The target is a Bacillota protein classed among transposases and their inactivated derivatives, and the sequence studied may be a single domain of it. Its site is a largely hydrophobic sheet surface, bordered by charged residues and by strands whose backbones are open to pairing.

Target sequence: MLNELGIDRVYLALGATDLRKSIDGLAVLVKEGFELDPFSSCLFVFCNRKRDKLKILHWDHNGFWLHYRRLEKGKCKRKIIPT

Starting minibinder, 67 residues: MTILEVPITEETFRKIKALAEEYRKEGYTIKAEDGSNSELLNYLAYYAFALQNPKYRALFPYRIIDR

Predicted complex (target, then binder):
Amino acid sequence: MLNELGIDRVYLALGATDLRKSIDGLAVLVKEGFELDPFSSCLFVFCNRKRDKLKILHWDHNGFWLHYRRLEKGKCKRKIIPT
Amino acid sequence: MTILEVPITEETFRKIKALAEEYRKEGYTIKAEDGSNSELLNYLAYYAFALQNPKYRALFPYRIIDR
């Protein structure tokens, strides 16, 4: 599964993180704020205050990847006149 | 800040897939804003969003790394 990416572990930061941070900013947060190795075979997951966006920081021994995911909710058909 | 270490096993992925189905039934979907299209990352995203919610967090294994 995650072995396709060479990933052994996933770490999730509870609470809000400023997702405007750069790859470097998030890597510093991992190293200095969490005391974890951002260059390890791990995914580091951060969530915004609204809880609808994630950034996933990943080192693949060649560079950092920043994956971005958004949680979307479909429109309520009972109460919505065309979107 | 609280950090969760989340185990990634075949058993955990079966649970994550079931969780994703529950989210889809409630009308939620995951959009990859970075242009990548990885089912594995999308499933991980469902899990990550669920773990931010104390209700779902209690249903899944994790270890707290408090620094």

All structures and outcomes here are computed, and none has been confirmed by experiment.

The binder's first strand pairs with target Val10 to Leu14, its second strand and flanking loops follow target Tyr68 to Glu72, and its second helix covers the surface between. The starting design is the first running best.

Binder Phe49 to Tyr, in the second helix, leaves predicted engagement of the target about the same. Both rings lie against target Arg51, Asp52, Leu54 and Leu71. Tyrosine adds hydrogen bonds to the target backbone at Asp52, Lys53 and Leu71, but these may only repay the cost of taking its hydroxyl out of water. Phe49 stays.

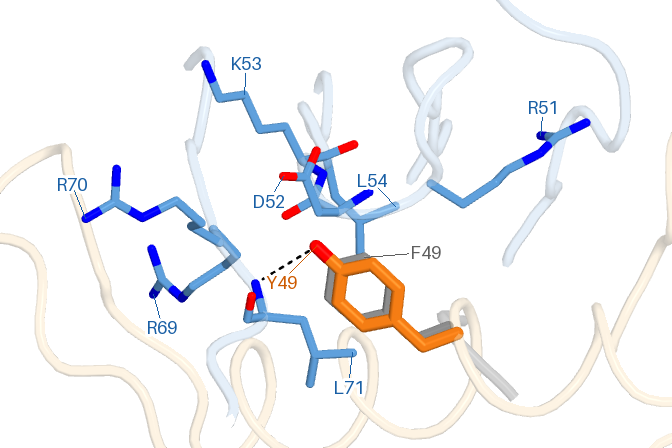
Binder Phe49 to Tyr near target Arg51, Leu54 and Leu71, with the old side chain gray, the new one orange and target residues blue. Dashes in these pictures mark polar contacts in a single prediction; the discussion ignores those that don't recur across predictions.

With Leu4 to Glu in its first strand, the binder is predicted to underperform the running best. Backbone pairing with target Leu12 survives, as does contact with Leu14, but packing against Leu12 is lost. A carboxylate is probably a poor neighbor for these leucines.

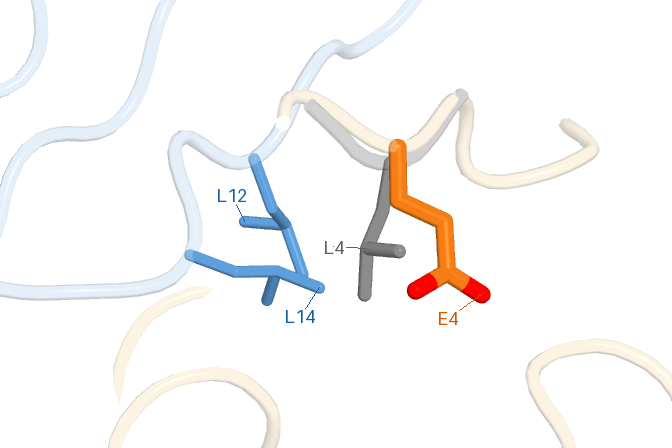
Binder Leu4 to Glu beside target Leu12 and Leu14.

In the variant combining Lys31 to Asp and Ser38 to Arg, modelled binding is weaker than in the running best. Second-strand Lys31 pairs with the backbone of target Arg70 and rests against Glu72, whereas neither new residue holds a steady contact. Binder Ile30 and Ala32 also lose their packing. Repulsion between the aspartate and target Glu72 may loosen the strand, though the loop arginine could contribute.

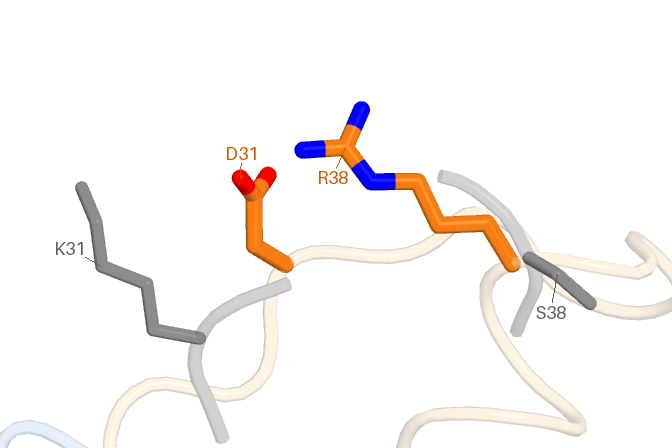
Lys31 to Asp and Ser38 to Arg, with the old binder overlaid on the new pose and no target residue near enough to draw.

The predicted outcome of binder Thr29 to Ile with Leu41 to Ile is essentially no change. Loop residue 29 still pairs with target Glu72 through its backbone, and helical residue 41 still meets target His67 and Arg69. Neither change is kept.

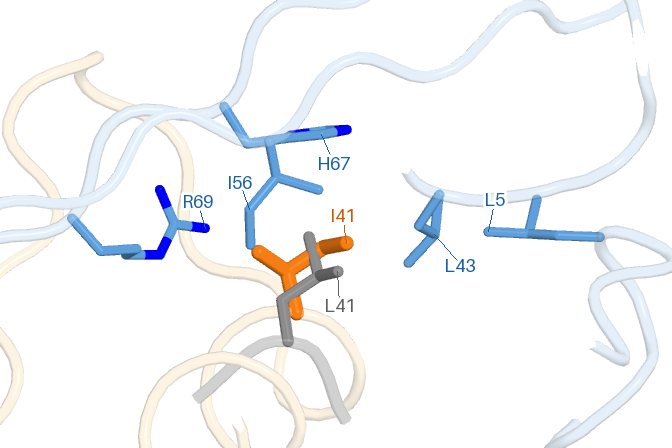
Binder Leu41 to Ile near target Leu5, His67 and Arg69.

With Thr29 to Asn and Ile30 to Gln in place, the binder falls short of the running best in the prediction. Residue 29 loses its backbone bond to target Glu72, residue 30 leaves target Arg69 and Leu71, and the pose shifts. The amide side chains may support this extended segment less well than the branched originals, but their effects cannot be separated.

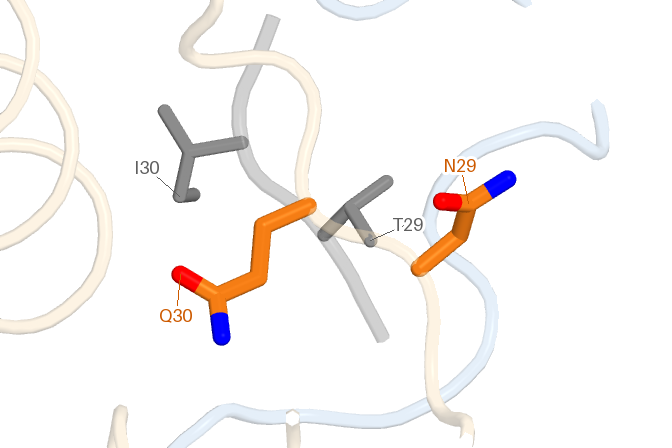
Thr29 to Asn and Ile30 to Gln, with the old binder overlaid on the new pose and no target residue within drawing range.

In the Met1 to Glu variant, binding is expected to be about as strong as in the running best. The binder's terminal methionine leans on target Phe34, while glutamate only grazes Phe34 and Leu14. That packing appears dispensable, though Met1 stays.

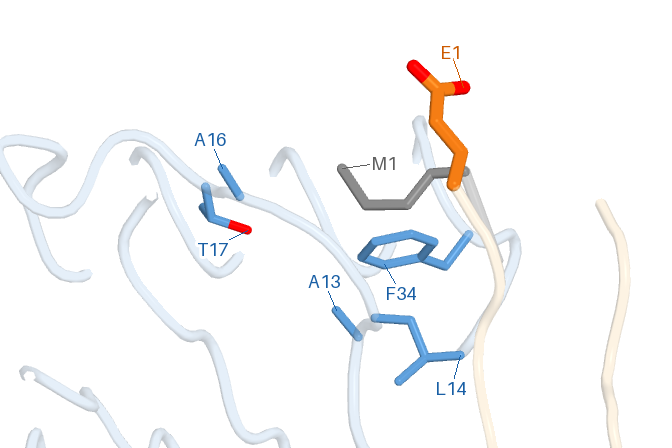
Binder Met1 to Glu near target Leu14 and Phe34.

Binder Ile8 to Met with Ser38 to Thr, both in loops, makes little difference to computed engagement. Methionine keeps contact with target Val10 but gives up Leu2, and residue 38 remains at the fringe of target Arg69. The running best stands.

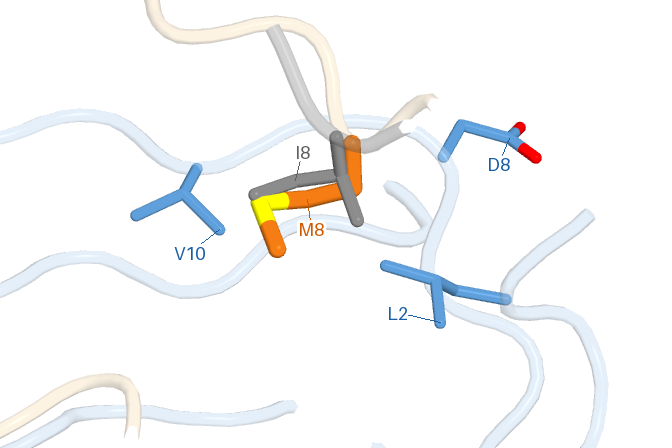
Binder Ile8 to Met beside target Leu2, Asp8 and Val10.

Carrying Met1 to Leu and Ile30 to Met, the binder is predicted to roughly match the running best. Leu1 reaches target Gly33 as well as Phe34, while Met30 holds target Arg69 but loses Leu71. Another hydrophobic residue seems tolerable at position 30, but neither change is retained.

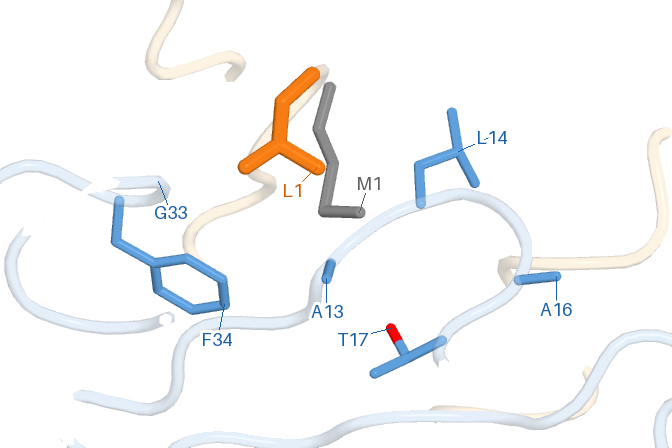
Binder Met1 to Leu near target Gly33 and Phe34.

In the variant joining Leu41 to Ile and Leu44 to Phe, predicted binding is stronger than in the running best. Both sit on the second helix. Where Leu44 meets only target Val10, the ring also reaches Ile7 and Leu43, and binder Ile41 adds target Leu5. Since Ile41 brings no gain alongside Ile29, fuller coverage of this hydrophobic patch by Phe44 is the likelier cause, although it is not tested alone. This variant becomes the running best.

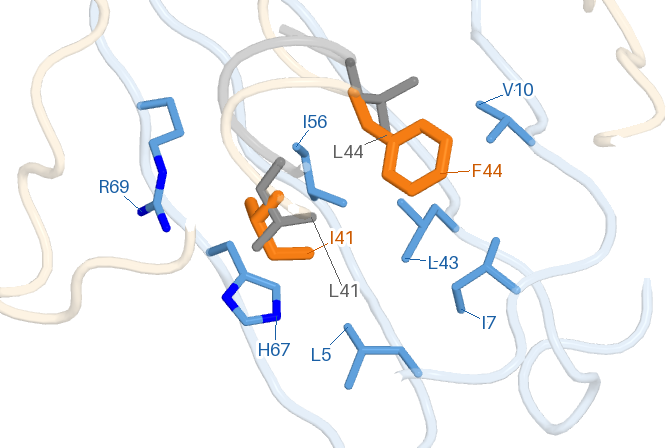
Binder Leu41 to Ile and Leu44 to Phe among target Leu5, Ile7, Val10 and Leu43.

The outcome of binder Glu33 to Ala with Ile41 to Arg is a loss in modelled engagement. Alanine keeps the loop's backbone bond to target Tyr68 but forfeits the salt bridge to Arg70. Arg41 no longer rests on target Arg69, whose salt bridge to binder Asp34 also disappears. Both changes make the binder more positive beside target arginines, a plausible reason for the loss.

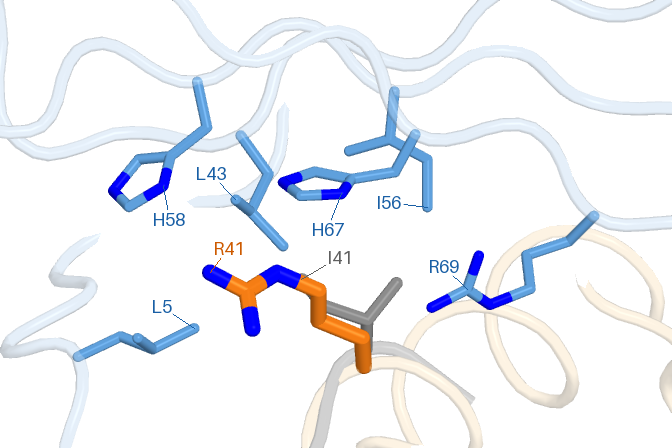
Binder Ile41 to Arg near target Leu5, His67 and Arg69.

With Met1 to Ser in place, the binder is predicted to outperform the running best. Serine merely brushes target Phe34, against which methionine packs, and nothing is gained elsewhere, so the contacts do not explain the improvement. Ser1 is carried forward.

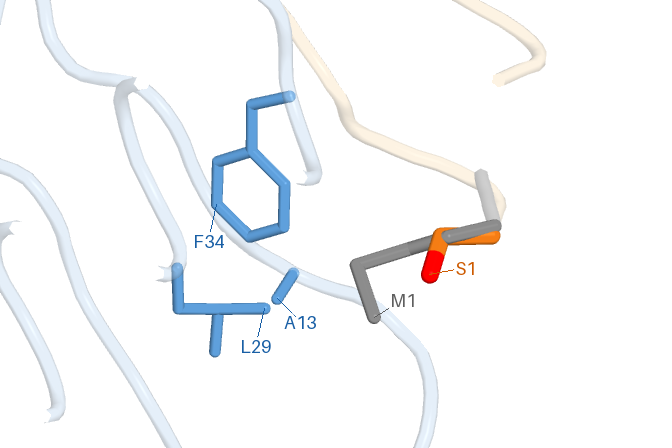
Binder Met1 to Ser near target Ala13, Leu29 and Phe34.

In the variant with Ser1 to Met and Asp66 to Asn, the computed bond with the target is weaker than in the running best. Methionine regains target Phe34, while third-strand residue 66 has no lasting contact in either form. The result agrees with the preference for serine just seen, though Asn66 may share responsibility.

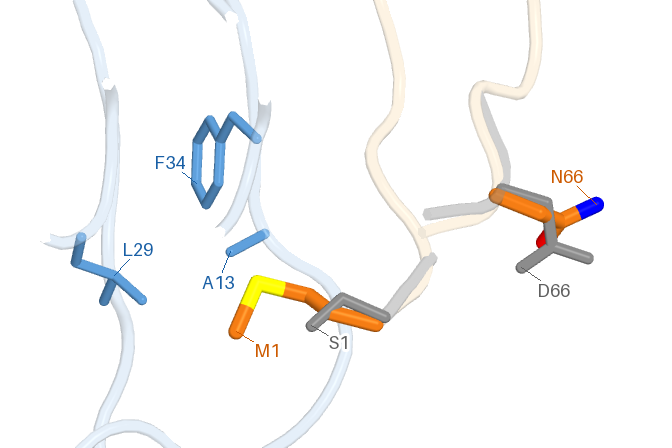
Binder Ser1 to Met and Asp66 to Asn, shown with target Ala13, Leu29 and Phe34.

Binder Glu26 to Val with Ala45 to Met lowers predicted engagement. First-helix residue 26 only skims the target either way. Ala45 sits against target Arg69, and methionine extends to Leu54, Ile56 and His67, but binder Ile41, Ala48 and Phe49 each lose some packing. The longer side chain may prop the second helix away from the sheet, although Val26 cannot be excluded as a cause.

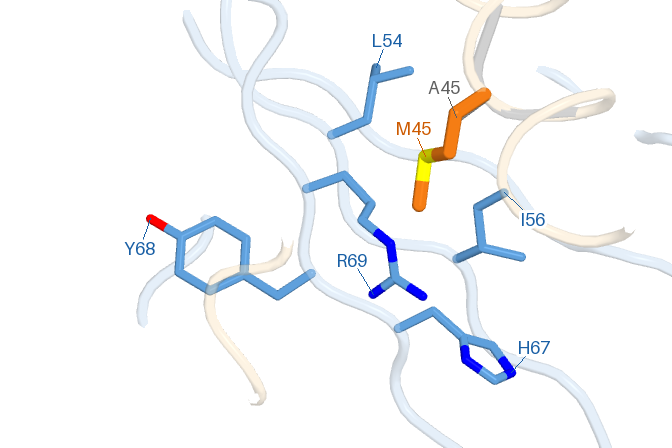
Binder Ala45 to Met among target Leu54, Ile56, His67 and Arg69.

With Ile8 to Arg and Ala48 to Trp, the binder is predicted to fall far below the running best. Arg8 forms a salt bridge with target Asp8 but gives up the backbone pairing there and the packing on Val10. Ala48 touches target Leu54, and tryptophan also presses on Leu12, Val45 and Cys47. Meanwhile binder Leu4 and Glu5 lose contacts. Crowding under the helix, a disturbed first strand, or both may outweigh the added interactions.

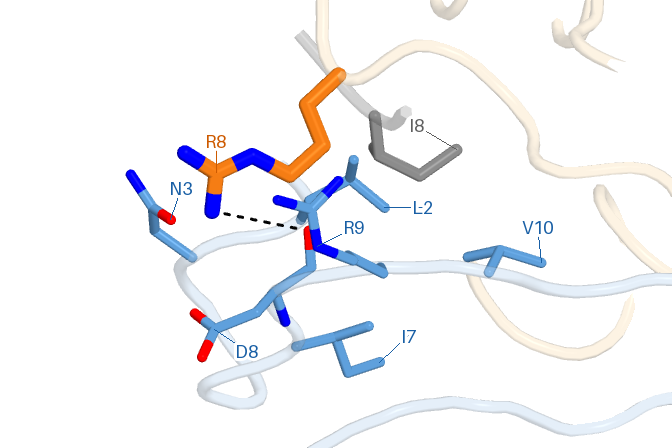
Binder Ile8 to Arg beside target Asp8, Arg9 and Val10.

In the Phe49 to Leu variant, expected binding is weaker than in the running best. Leucine retains target Arg51, Leu54 and Leu71 but misses Asp52, Lys53 and Arg70. Given that tyrosine is tolerated, this position appears to need the breadth of an aromatic ring.

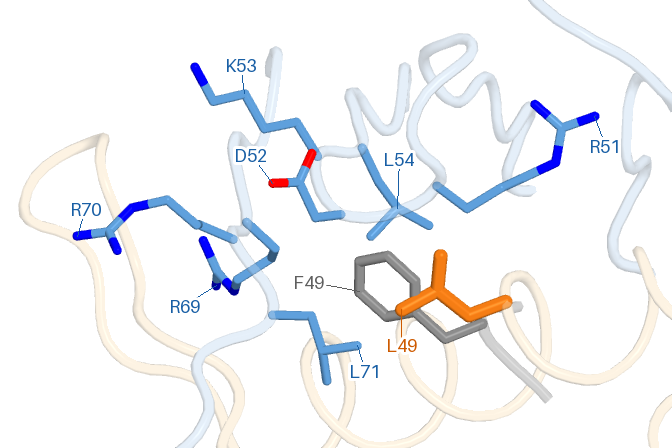
Binder Phe49 to Leu near target Asp52, Lys53, Leu54 and Leu71.

The modelled outcome of binder Glu5 to Leu with Phe49 to Met is a loss of engagement. First-strand Leu5 still lies on target Arg9 and Tyr11 but cannot make glutamate's hydrogen bond to Tyr11. Met49 loses target Lys53 and Arg70. This fits an aromatic preference at position 49, though either change could be responsible.

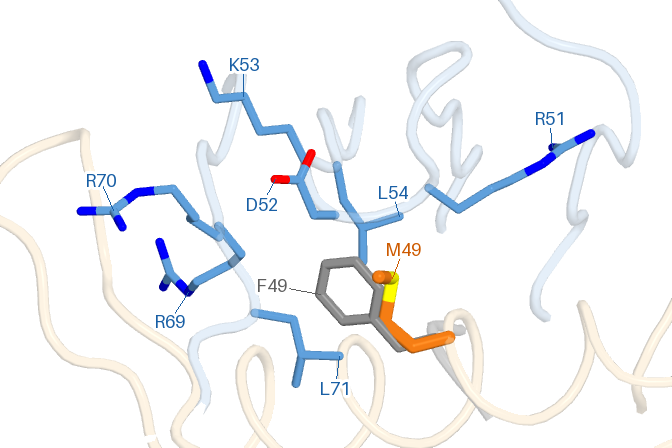
Binder Phe49 to Met near target Lys53, Leu54, Arg70 and Leu71.

With Tyr28 to Gly and Tyr47 to Phe in place, the binder surpasses the running best in the prediction. Loop residue 28 gives up its packing on target Leu71 and Lys73, while helical residue 47 goes from no steady contact to a light touch on target Val10. Binder Glu26 gains a salt bridge to target Lys79, and binder Ala48 shifts from target Leu54 to Val45. Glycine may ease the loop's turn, or phenylalanine may suit nonpolar surroundings, but the contacts do not settle the matter. Both changes are kept.

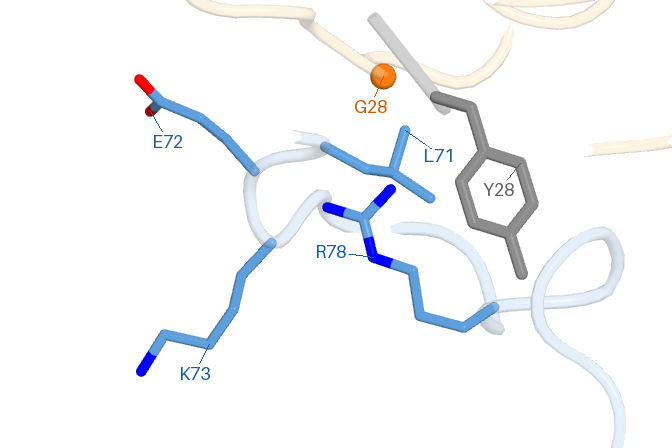
Binder Tyr28 to Gly near target Leu71, Glu72 and Lys73.

This last variant is the best overall and is predicted to bind far better than the starting design. It carries Met1 to Ser, Tyr28 to Gly, Leu41 to Ile, Leu44 to Phe and Tyr47 to Phe, and its interface is modelled with confidence.

Final sequence: STILEVPITEETFRKIKALAEEYRKEGGTIKAEDGSNSELINYFAYFAFALQNPKYRALFPYRIIDR

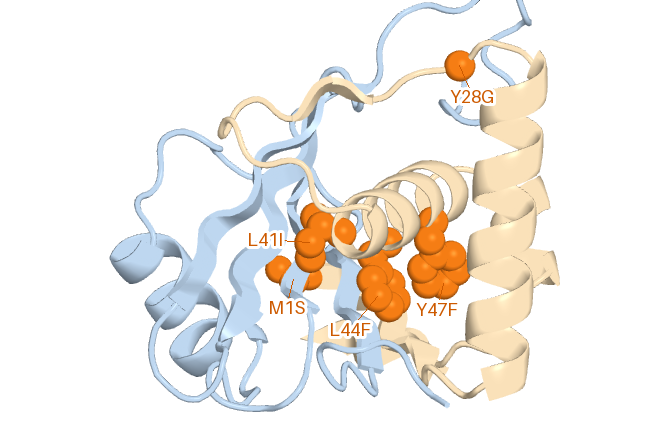
The final complex, with the target pale blue, the binder pale orange and side chains that differ from the start as orange spheres.

The predictions favor a binder that pairs its backbone with both borders of the site: binder positions 2, 4, 6 and 8 along target Leu14 to Asp8, and positions 29, 31 and 33 along target Glu72 to Tyr68. Hydrophobic side chains at binder positions 4, 8 and 30 appear to support that pairing. Binder Glu5 bonds to target Tyr11, Lys31 lies by target Glu72, and the acids Glu33 and Asp34 answer target Arg70 and Arg69.

Between the borders, the favored helix has an aliphatic residue at 41, aromatic rings at 44 and 49, and small residues at 45 and 48. At the periphery, the predictions prefer Ser1 and the combination of Gly28 with Phe47. They disfavor an acid at 4 and loss of the ring at 49. On the less certain evidence of paired changes, they also disfavor amides at 29 and 30, an acid at 31, added positive charge near the target's arginines, and bulk at 45 or 48, even when that bulk touches more of the target.